# Reading a nanobody's interface with a DjlA-domain protein

Target sequence: MPDRTTLSPEDALVAIMVAVSVSDEAIQTSELVKIHGLVNNLPVFADYDADHLKTMATLVFDLFEEEDGLDALFGLVEQALPDRLYETAYALACDVAAADGRLDQIELRFLMELRYALDIDRLAAAAIERGARARHMTL

Starting nanobody (VHH, 113 residues): DVQLVESGGGLVQPGGSLRLSCAASESIFRRRAMAWYRQGPGEQRELVAVITIRGTPAYADSVKGRFTISRDNAKNMVYLLMSNLRPEDTAVYYCNRVPGGPWGQGTQVTVSS

A model of the two together, with the target as the first chain:
Amino acid sequence: MPDRTTLSPEDALVAIMVAVSVSDEAIQTSELVKIHGLVNNLPVFADYDADHLKTMATLVFDLFEEEDGLDALFGLVEQALPDRLYETAYALACDVAAADGRLDQIELRFLMELRYALDIDRLAAAAIERGARARHMTL
Amino acid sequence: DVQLVESGGGLVQPGGSLRLSCAASESIFRRRAMAWYRQGPGEQRELVAVITIRGTPAYADSVKGRFTISRDNAKNMVYLLMSNLRPEDTAVYYCNRVPGGPWGQGTQVTVSS
């Protein structure tokens, strides 16, 4: 009965990062590199199995083809993710969205929906967004 | 015409197995991910497992490796195969879409030595 598919807090964070990437119909190479970088380097992912990334991507793609898929994704995230990590989730979504230095309307809409779903304070969200932009400036 | 009928619960010893079934109306089932939830005594209802239309499953950490969700899209049925059951799995089990509601009666699973 081996099963590598779980919905842990780490899986919820990965699902959000993948969902941001999928929202513009294709995952950009820069976004994939950023997701792998975050998973490999942040303490919240210290015990995360990289094989779960593929599984979570498959789940997110399936959901986005289904009726009410965005609501289903947010429902799963709220179940798995403790409140203290909601701002972490938003920050990771912003970092992935900013990875290629461009934001399209679809990604901006997803970030707005995520902020509402997680009830993230508007001042906190603005600070997080500004930090992500600052980190992705080029020389 | 929203109908959810859970069945297959019962009393079982630790380490035992049960197979839960859910018959869902097409209006709930069609084009949606389906899930099993459970509610233990004095607890909030929690998600146990989810399965997408295409059959991709995901599970709560508490049931990892012990439970298997499946669905039959032709029959509007969802199943939960529970193995190696523990006393902490004692709960009323419900099926629904994600996010859930409205709820059926559920089926009681009791794991007791």
């Amino acid at each position: 009965m081996p099963d590598r598919t779980t919905l842990s807090p780490e899986d919820a964070l990965v699902a959000i990062m993948v969902a941001v990437s999928v929202s513009d119909e294709a995952i950009q190479t820069s976004e994939l590199v950023k997701i792998h970088g975050l998973v490999n380097n942040l303490p919240v992912f210290a015990d995360y199995d990289a094989d779960h990334l593929k599984t979570m991507a498959t789940l997110v793609f399936d959901l986005f083809e289904e009726e009410d898929g965005l609501d289903a994704l947010f429902g799963l995230v709220e179940q798995a993710l403790p409140d203290r990590l909601y701002e972490t989730a938003y920050a990771l979504a912003c970092d992935v969205a900013a990875a290629d230095g461009r934001l399209d309307q679809i990604e901006l809409r997803f970030l707005m929906e995520l902020r509402y779903a997680l009830d993230i304070d508007r001042l906190a969200a603005a600070a997080i967004e500004r930090g992500a932009r600052a980190r992705h400036m080029t020389l | 015409d929203v109908q959810l009928v859970e069945s297959g619960g019962g009393l079982v010893q630790p380490g035992g197995s049960l197979r839960l079934s859910c018959a869902a109306s097409e209006s709930i089932f069609r084009r949606r991910a389906m899930a099993w939830y459970r509610q233990g005594p004095g607890e909030q209802r929690e998600l146990v497992a989810v399965i997408t239309i295409r059959g991709t499953p995901a599970y709560a950490d508490s049931v990892k490796g012990r439970f298997t969700i499946s669905r039959d899209n032709a029959k509007n049925m969802v199943y939960l195969l529970m193995s190696n059951l523990r006393p902490e799995d004692t709960a009323v089990y419900y099926c629904n879409r994600v996010p859930g509601g409205p709820w059926g009666q559920g089926t009681q699973v009791t794991v007791s030595s």

The target is an alphaproteobacterial co-chaperone DjlA N-terminal domain-containing protein, possibly just one domain of it. The site spans its N-terminal loop (T5 to L7), a helical stretch carrying L59, D62, L63 and E65, an acidic loop (E66 to D68), and a helical surface running from D71 to Q79. The nanobody's CDR1 faces the acidic loop, CDR2 lies along the D62 helix and the N-terminus, and CDR3 reaches target D71, A72 and L76.

Every structure and outcome here is a model's prediction, untested by experiment. Numbering is sequential along each chain and follows no antibody scheme. Substitutions are always in the binder, and each mutant is built on and compared with the template, the best design so far.

## CDR2 and the D62 helix

The first mutant combines P57A and G101S. P57 in CDR2 only grazes target T5, and G101 in CDR3 has no stable contact. The pair likely makes a tighter binder and becomes the template. A57 brushes target T5 and T55, S101 stays unengaged, and binder P99 gains packing on target A72. These small changes explain little, though altered backbone flexibility may contribute.

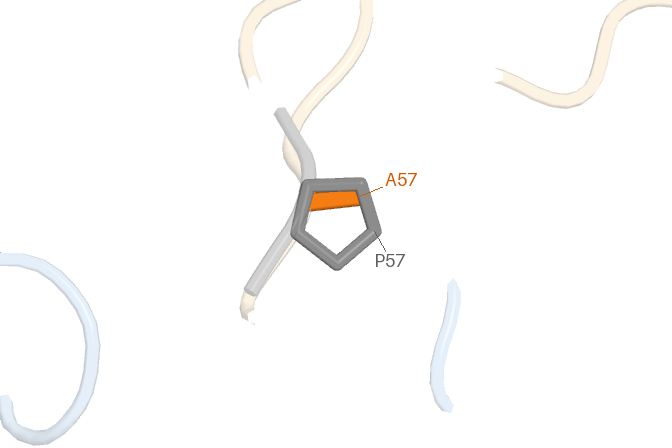
P57A, with no target residue near enough to draw; close-ups show old side chains in gray, new ones in orange and target residues in blue. These views use one predicted model apiece and draw its polar contacts as dashes; the text follows the consensus of the predictions, so the two can differ.

Next come T56R and P99V. T56 packs against target T58 and L59 and hydrogen-bonds to D62, while P99 rests on target D71 and A72. Predicted binding is greatly diminished. R56 forms a salt bridge with target D62 but leaves L59, and V99 makes only glancing contacts. The new charge pair apparently cannot repay the lost packing.

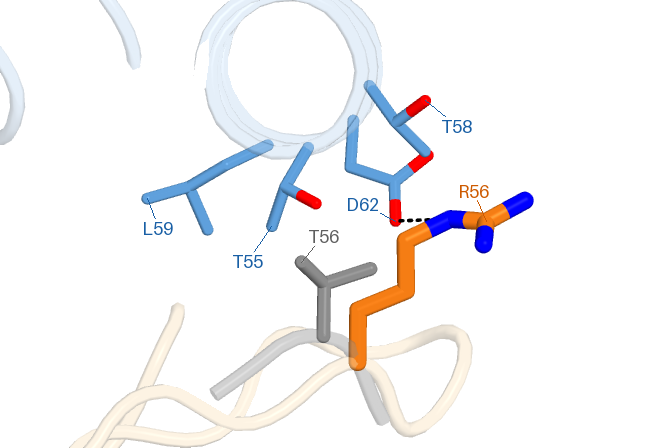
T56R beside target T55, T58, L59 and D62.

T52N and I53R change neighbouring residues. T52 packs on and hydrogen-bonds to target D62, and I53 lies against target E66, bonding to it through the backbone. This mutant is expected to bind far less tightly. The model cannot place it reliably, so there are no new contacts to read. Although arginine complements an acidic surface in charge, either new side chain may fit poorly here.

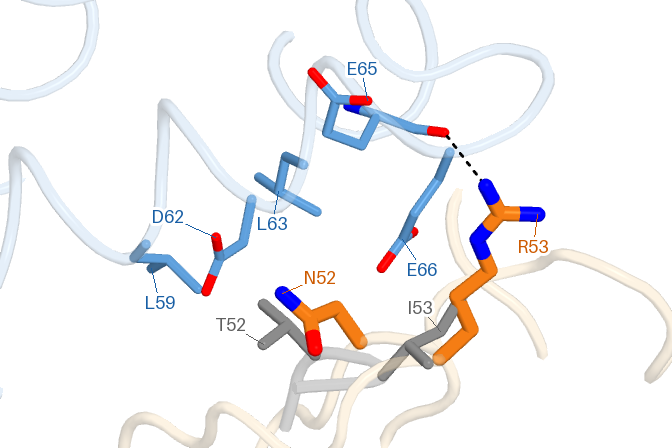
T52N and I53R with target L59, D62, L63, E65 and E66.

## CDR1, CDR2 and the target's N-terminal loop

Now consider R31G and Y59R. R31 makes a backbone hydrogen bond and a salt bridge with target E67. Y59 packs on target R4 and pairs its backbone with T5 and L7. Binding is expected to stay about level, and the template is kept. G31 retains the backbone bond, which needs no side chain. R59 merely skims target L7, while binder T52 gains packing on target L63. The contacts do not explain why the losses cost so little.

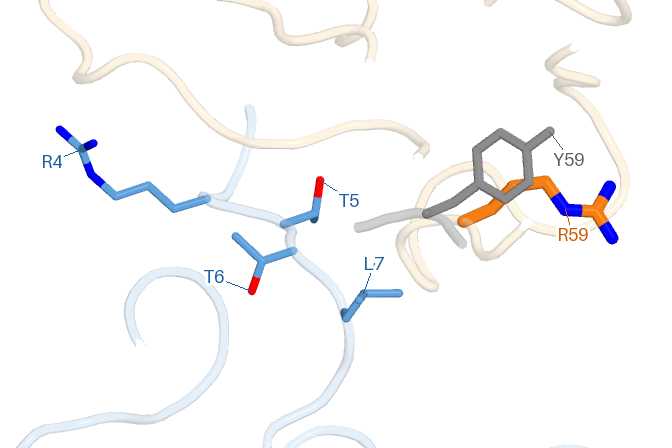
Y59R beside target R4, T5, T6 and L7.

I53L and Y59F alter the residues lying against target E66 and R4, respectively. Together they likely make a tighter binder, and both are carried forward. L53 keeps isoleucine's contacts, and F59 keeps the backbone pairing without packing on target R4. Binder V98 gains target G75, while P99 loses target A72. Subtly better seating is plausible, but neither substitution can be credited alone.

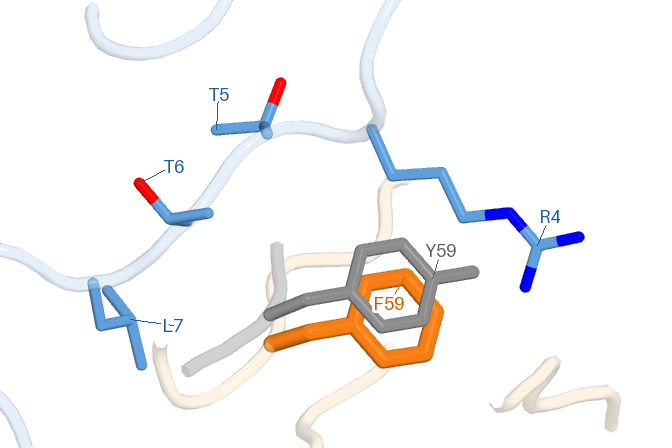
Y59F beside target R4, T5, T6 and L7.

## The side chains around target D62 and L7

Here T52S and R54N are examined. T52 hydrogen-bonds to target D62 and packs on D62 and L63, while R54 packs on target D62 and forms a salt bridge with E65. Predicted binding is diminished. Both new residues hydrogen-bond to target D62, but the L63 packing and E65 bridge disappear, as does binder R30's bridge to target E67. Losing threonine's methyl group and arginine's charge could each matter.

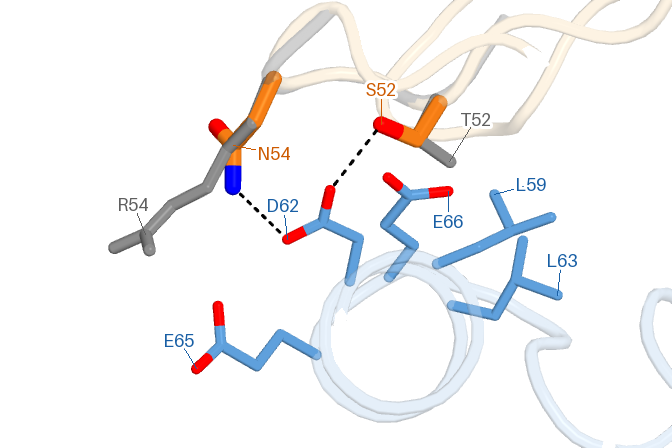
T52S and R54N with target L59, D62, L63, E65 and E66.

Another mutant pairs R54N, at the bridge to target E65, with A58L, where alanine nestles against target T5 and L7. It is predicted to bind less tightly. N54 again trades the bridge for a hydrogen bond to target D62. L58 leaves target L7 and reaches M56 and L59, and binder L47 loses target L76. Both R54N mutants fall behind, suggesting that the charge is useful, although neither isolates it.

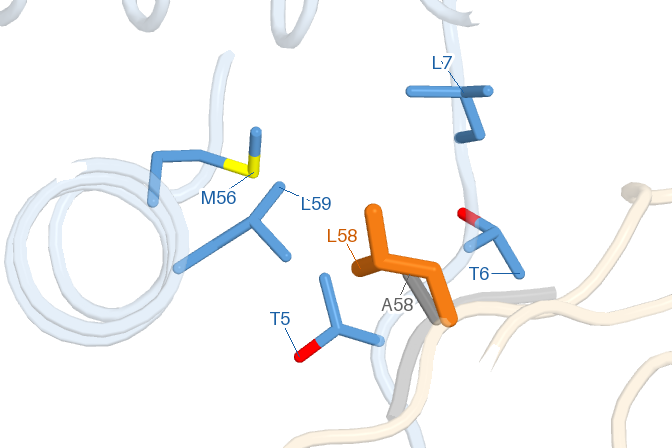
A58L among target T5, T6, L7, M56 and L59.

## Backbone contacts at both ends of the site

R31S and F59L replace residues that bond through the backbone, R31 to target E67 and F59 to target T5 and L7. Binding is expected to decrease. S31 keeps its bond, but L59 only brushes target T6 and L7, and binder T52 and T56 gain a little packing. The lost pairing could contribute, though the earlier R59 mutant loses it without a net penalty.

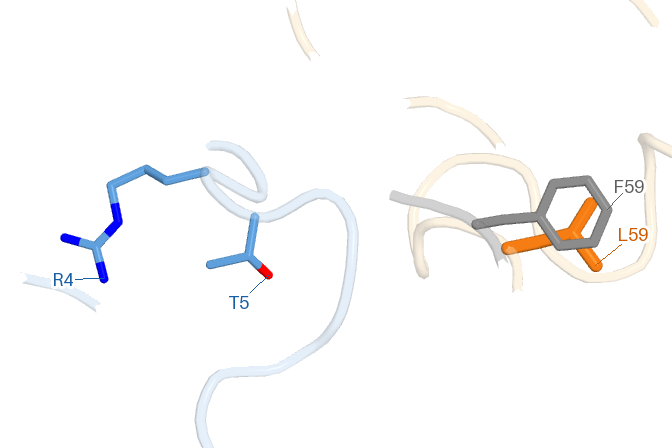
F59L, in the mutant with R31S, near target R4 and T5.

R31Y with F59L revisits those same backbone contacts. The pair likely makes a looser binder. Y31 keeps its bond and adds packing on target E67, while binder L59 bonds to target L7 alone. Binder A57 gains a bond to target T5 and R97 a bridge to target D68, but the R30 bridge and V98's contact with target G75 vanish. The shared F59L is a suspect, though these mixed changes identify no clear cause.

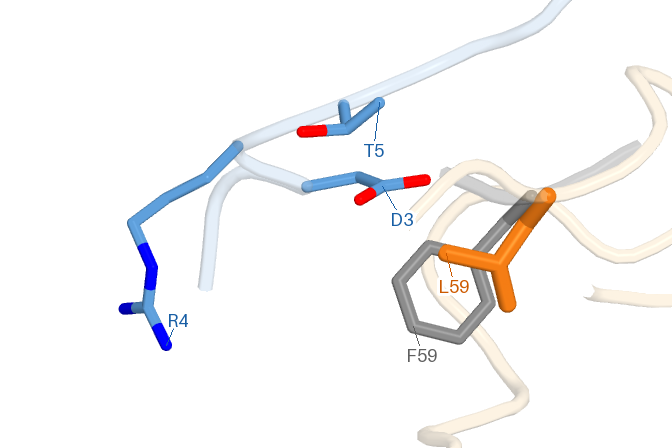
F59L, in the mutant with R31Y, near target D3, R4 and T5.

## CDR3 and the flanking CDR2 contacts

Here A58I and V98I are examined. A58 sits on target T5 and L7, and V98 covers target A72, G75 and L76. Predicted binding is essentially unaffected, so the template stays. I98 keeps valine's partners, and I58 packs on target L7, M56 and L59. The binder shifts, gaining contacts through T56 and A60 while losing some through V50, F59 and K64. The extra bulk seems to rearrange contacts without net benefit.

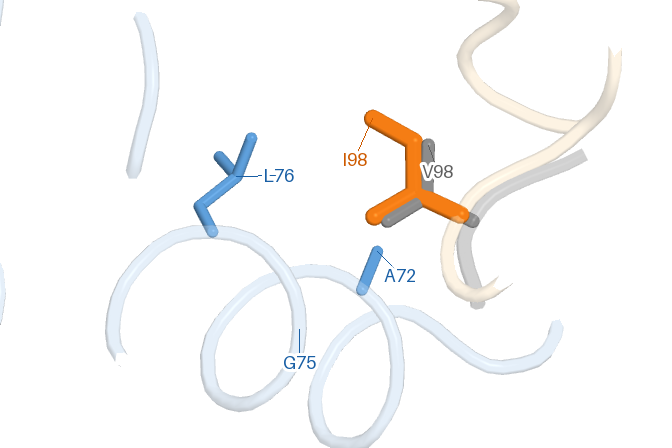
V98I against target A72, G75 and L76.

L53I restores isoleucine against target E66, and P99L replaces the proline resting on target D71. This mutant is predicted to bind less tightly. I53 keeps the same contacts and binder L99 adds target G75, but V98 loses G75 and R30 loses its bridge. Proline's ring may help shape CDR3, consistent with the P99V mutant, although the reversion at 53 could also contribute.

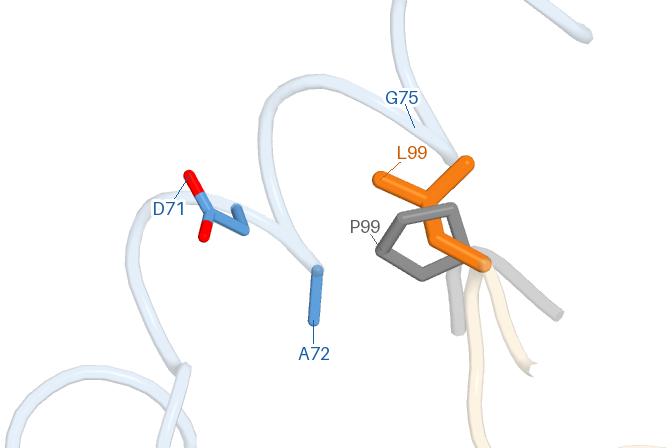
P99L beside target D71, A72 and G75.

T52F and A58L enlarge the residues against target D62 and L63 and against target T5 and L7, respectively. Binding is expected to decrease sharply, and no trustworthy arrangement of the complex emerges. L58 is accommodated in an earlier mutant, so suspicion falls on F52, which is bulky and has no hydroxyl to offer target D62.

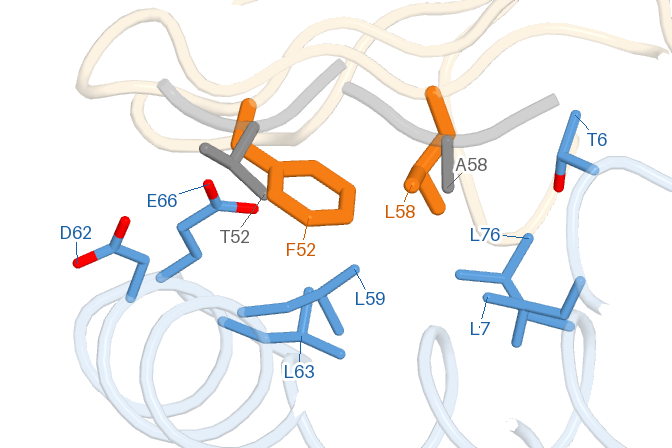
T52F and A58L with target T6, L7, L59, D62, L63, E66 and L76.

R97N and V98K both lie in CDR3, where R97 grazes target D68 and V98 packs on target A72, G75 and L76. They likely make a much looser binder, and its position on the target is uncertain. Lysine would bring charge onto a nonpolar patch that accepts valine and isoleucine, while asparagine removes charge near the acidic loop. Either could be costly.

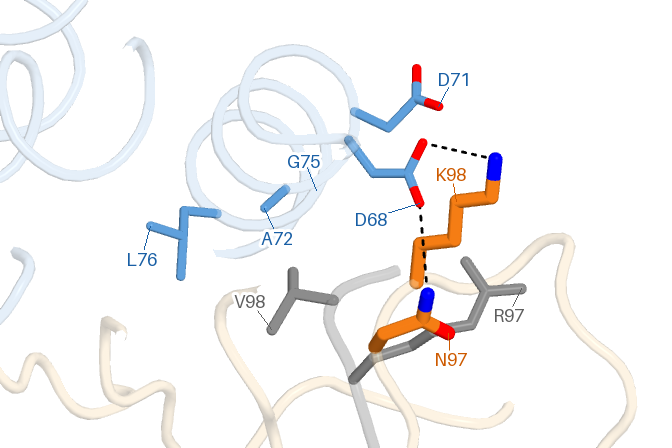
V98K and R97N with target D68, D71, A72, G75 and L76.

## CDR2 and the rim of the acidic loop

Here T52I, at the hydrogen bond to target D62, is examined with F59L, at the backbone pairing with target T5 and L7. Predicted binding is greatly diminished, with no dependable binding geometry. The other F59L mutants still dock, which points toward T52I. Isoleucine branches like threonine but is larger and lacks the hydroxyl.

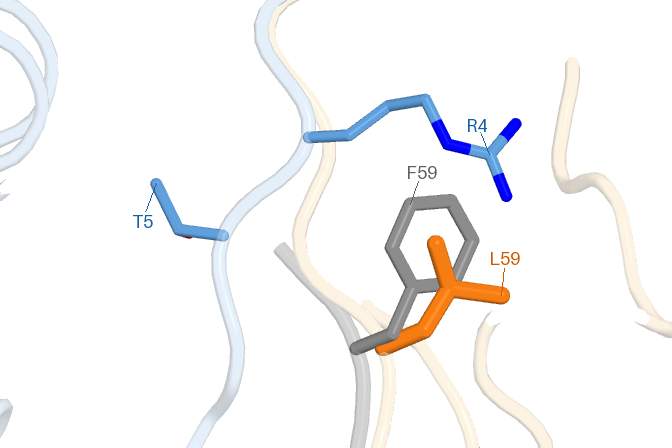
F59L, in the mutant with T52I, near target R4 and T5.

A58G removes the methyl group against target T5 and L7, and R97L replaces the arginine grazing target D68. This mutant is expected to bind far less tightly. G58 scarcely reaches its neighbours, and L97 has no lasting contact. Binder P99 gains packing, but V98 loses target G75, and both R30 and R32 lose their bridges to target E67. Lost packing at 58 and disruption around the acidic loop may both contribute.

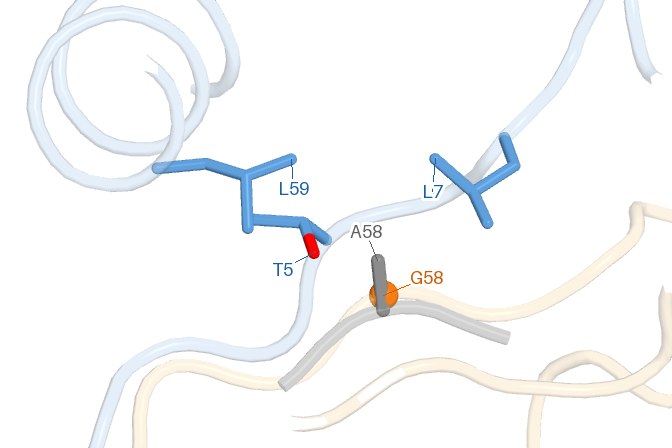
A58G beside target T5, L7 and L59.

R31F and A57L replace the arginine backbone-bonded to target E67 and the alanine skimming target T5. Binding is expected to decrease. F31 keeps the bond and packs on target E67, L57 remains peripheral, and binder R30 loses its bridge. That bridge also disappears with Y31 and in several unrelated mutants, so the ring's responsibility is uncertain.

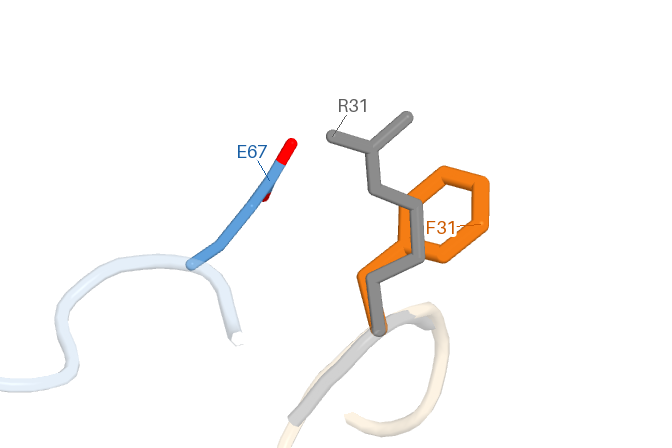
R31F beside target E67.

## The whole interface

The best design carries I53L, P57A, Y59F and G101S. It is predicted to bind far better than the starting nanobody, with moderate confidence in the modelled interface.

Final sequence: DVQLVESGGGLVQPGGSLRLSCAASESIFRRRAMAWYRQGPGEQRELVAVITLRGTAAFADSVKGRFTISRDNAKNMVYLLMSNLRPEDTAVYYCNRVPGSPWGQGTQVTVSS

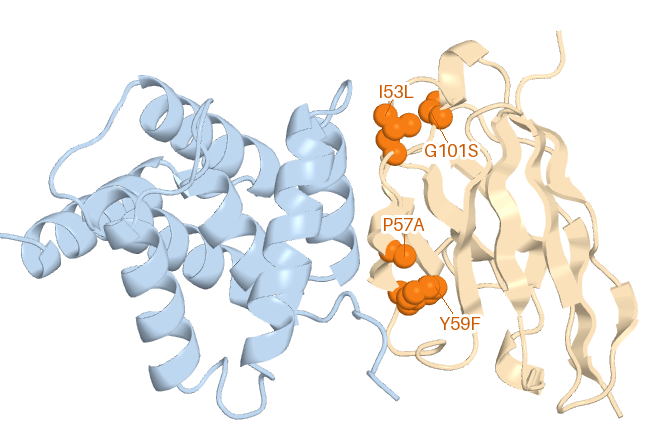
The final complex, with the target in pale blue, the binder in pale orange and side chains that differ from the start as orange spheres.

What does this target want? Because substitutions come in pairs, preferences at single positions remain inferences. The predictions favor small hydroxyl-bearing residues beside target D62, with threonine at binder positions 52 and 56. They also favor arginines near the acidic residues: binder R54 at target E65, R30 and R32 at target E67, and R97 near target D68.

Nonpolar packing completes the modelled interface. Binder L47 and V50 meet target L76, valine or isoleucine suits position 98, and proline is preferred at 99. Alanine suffices at 58, and the favored design pairs L53 with F59. Positions 31, 33, 53 and 59 supply backbone hydrogen bonds, so their side chains tell only part of the story.

The predictions argue against larger side chains at 52, lysine at 98, leucine at 59, and removing the charge at 54 or 97. They also discourage adding arginine at 53 or 56 merely because the target is acidic, since a charge appears useful only where the side chain fits.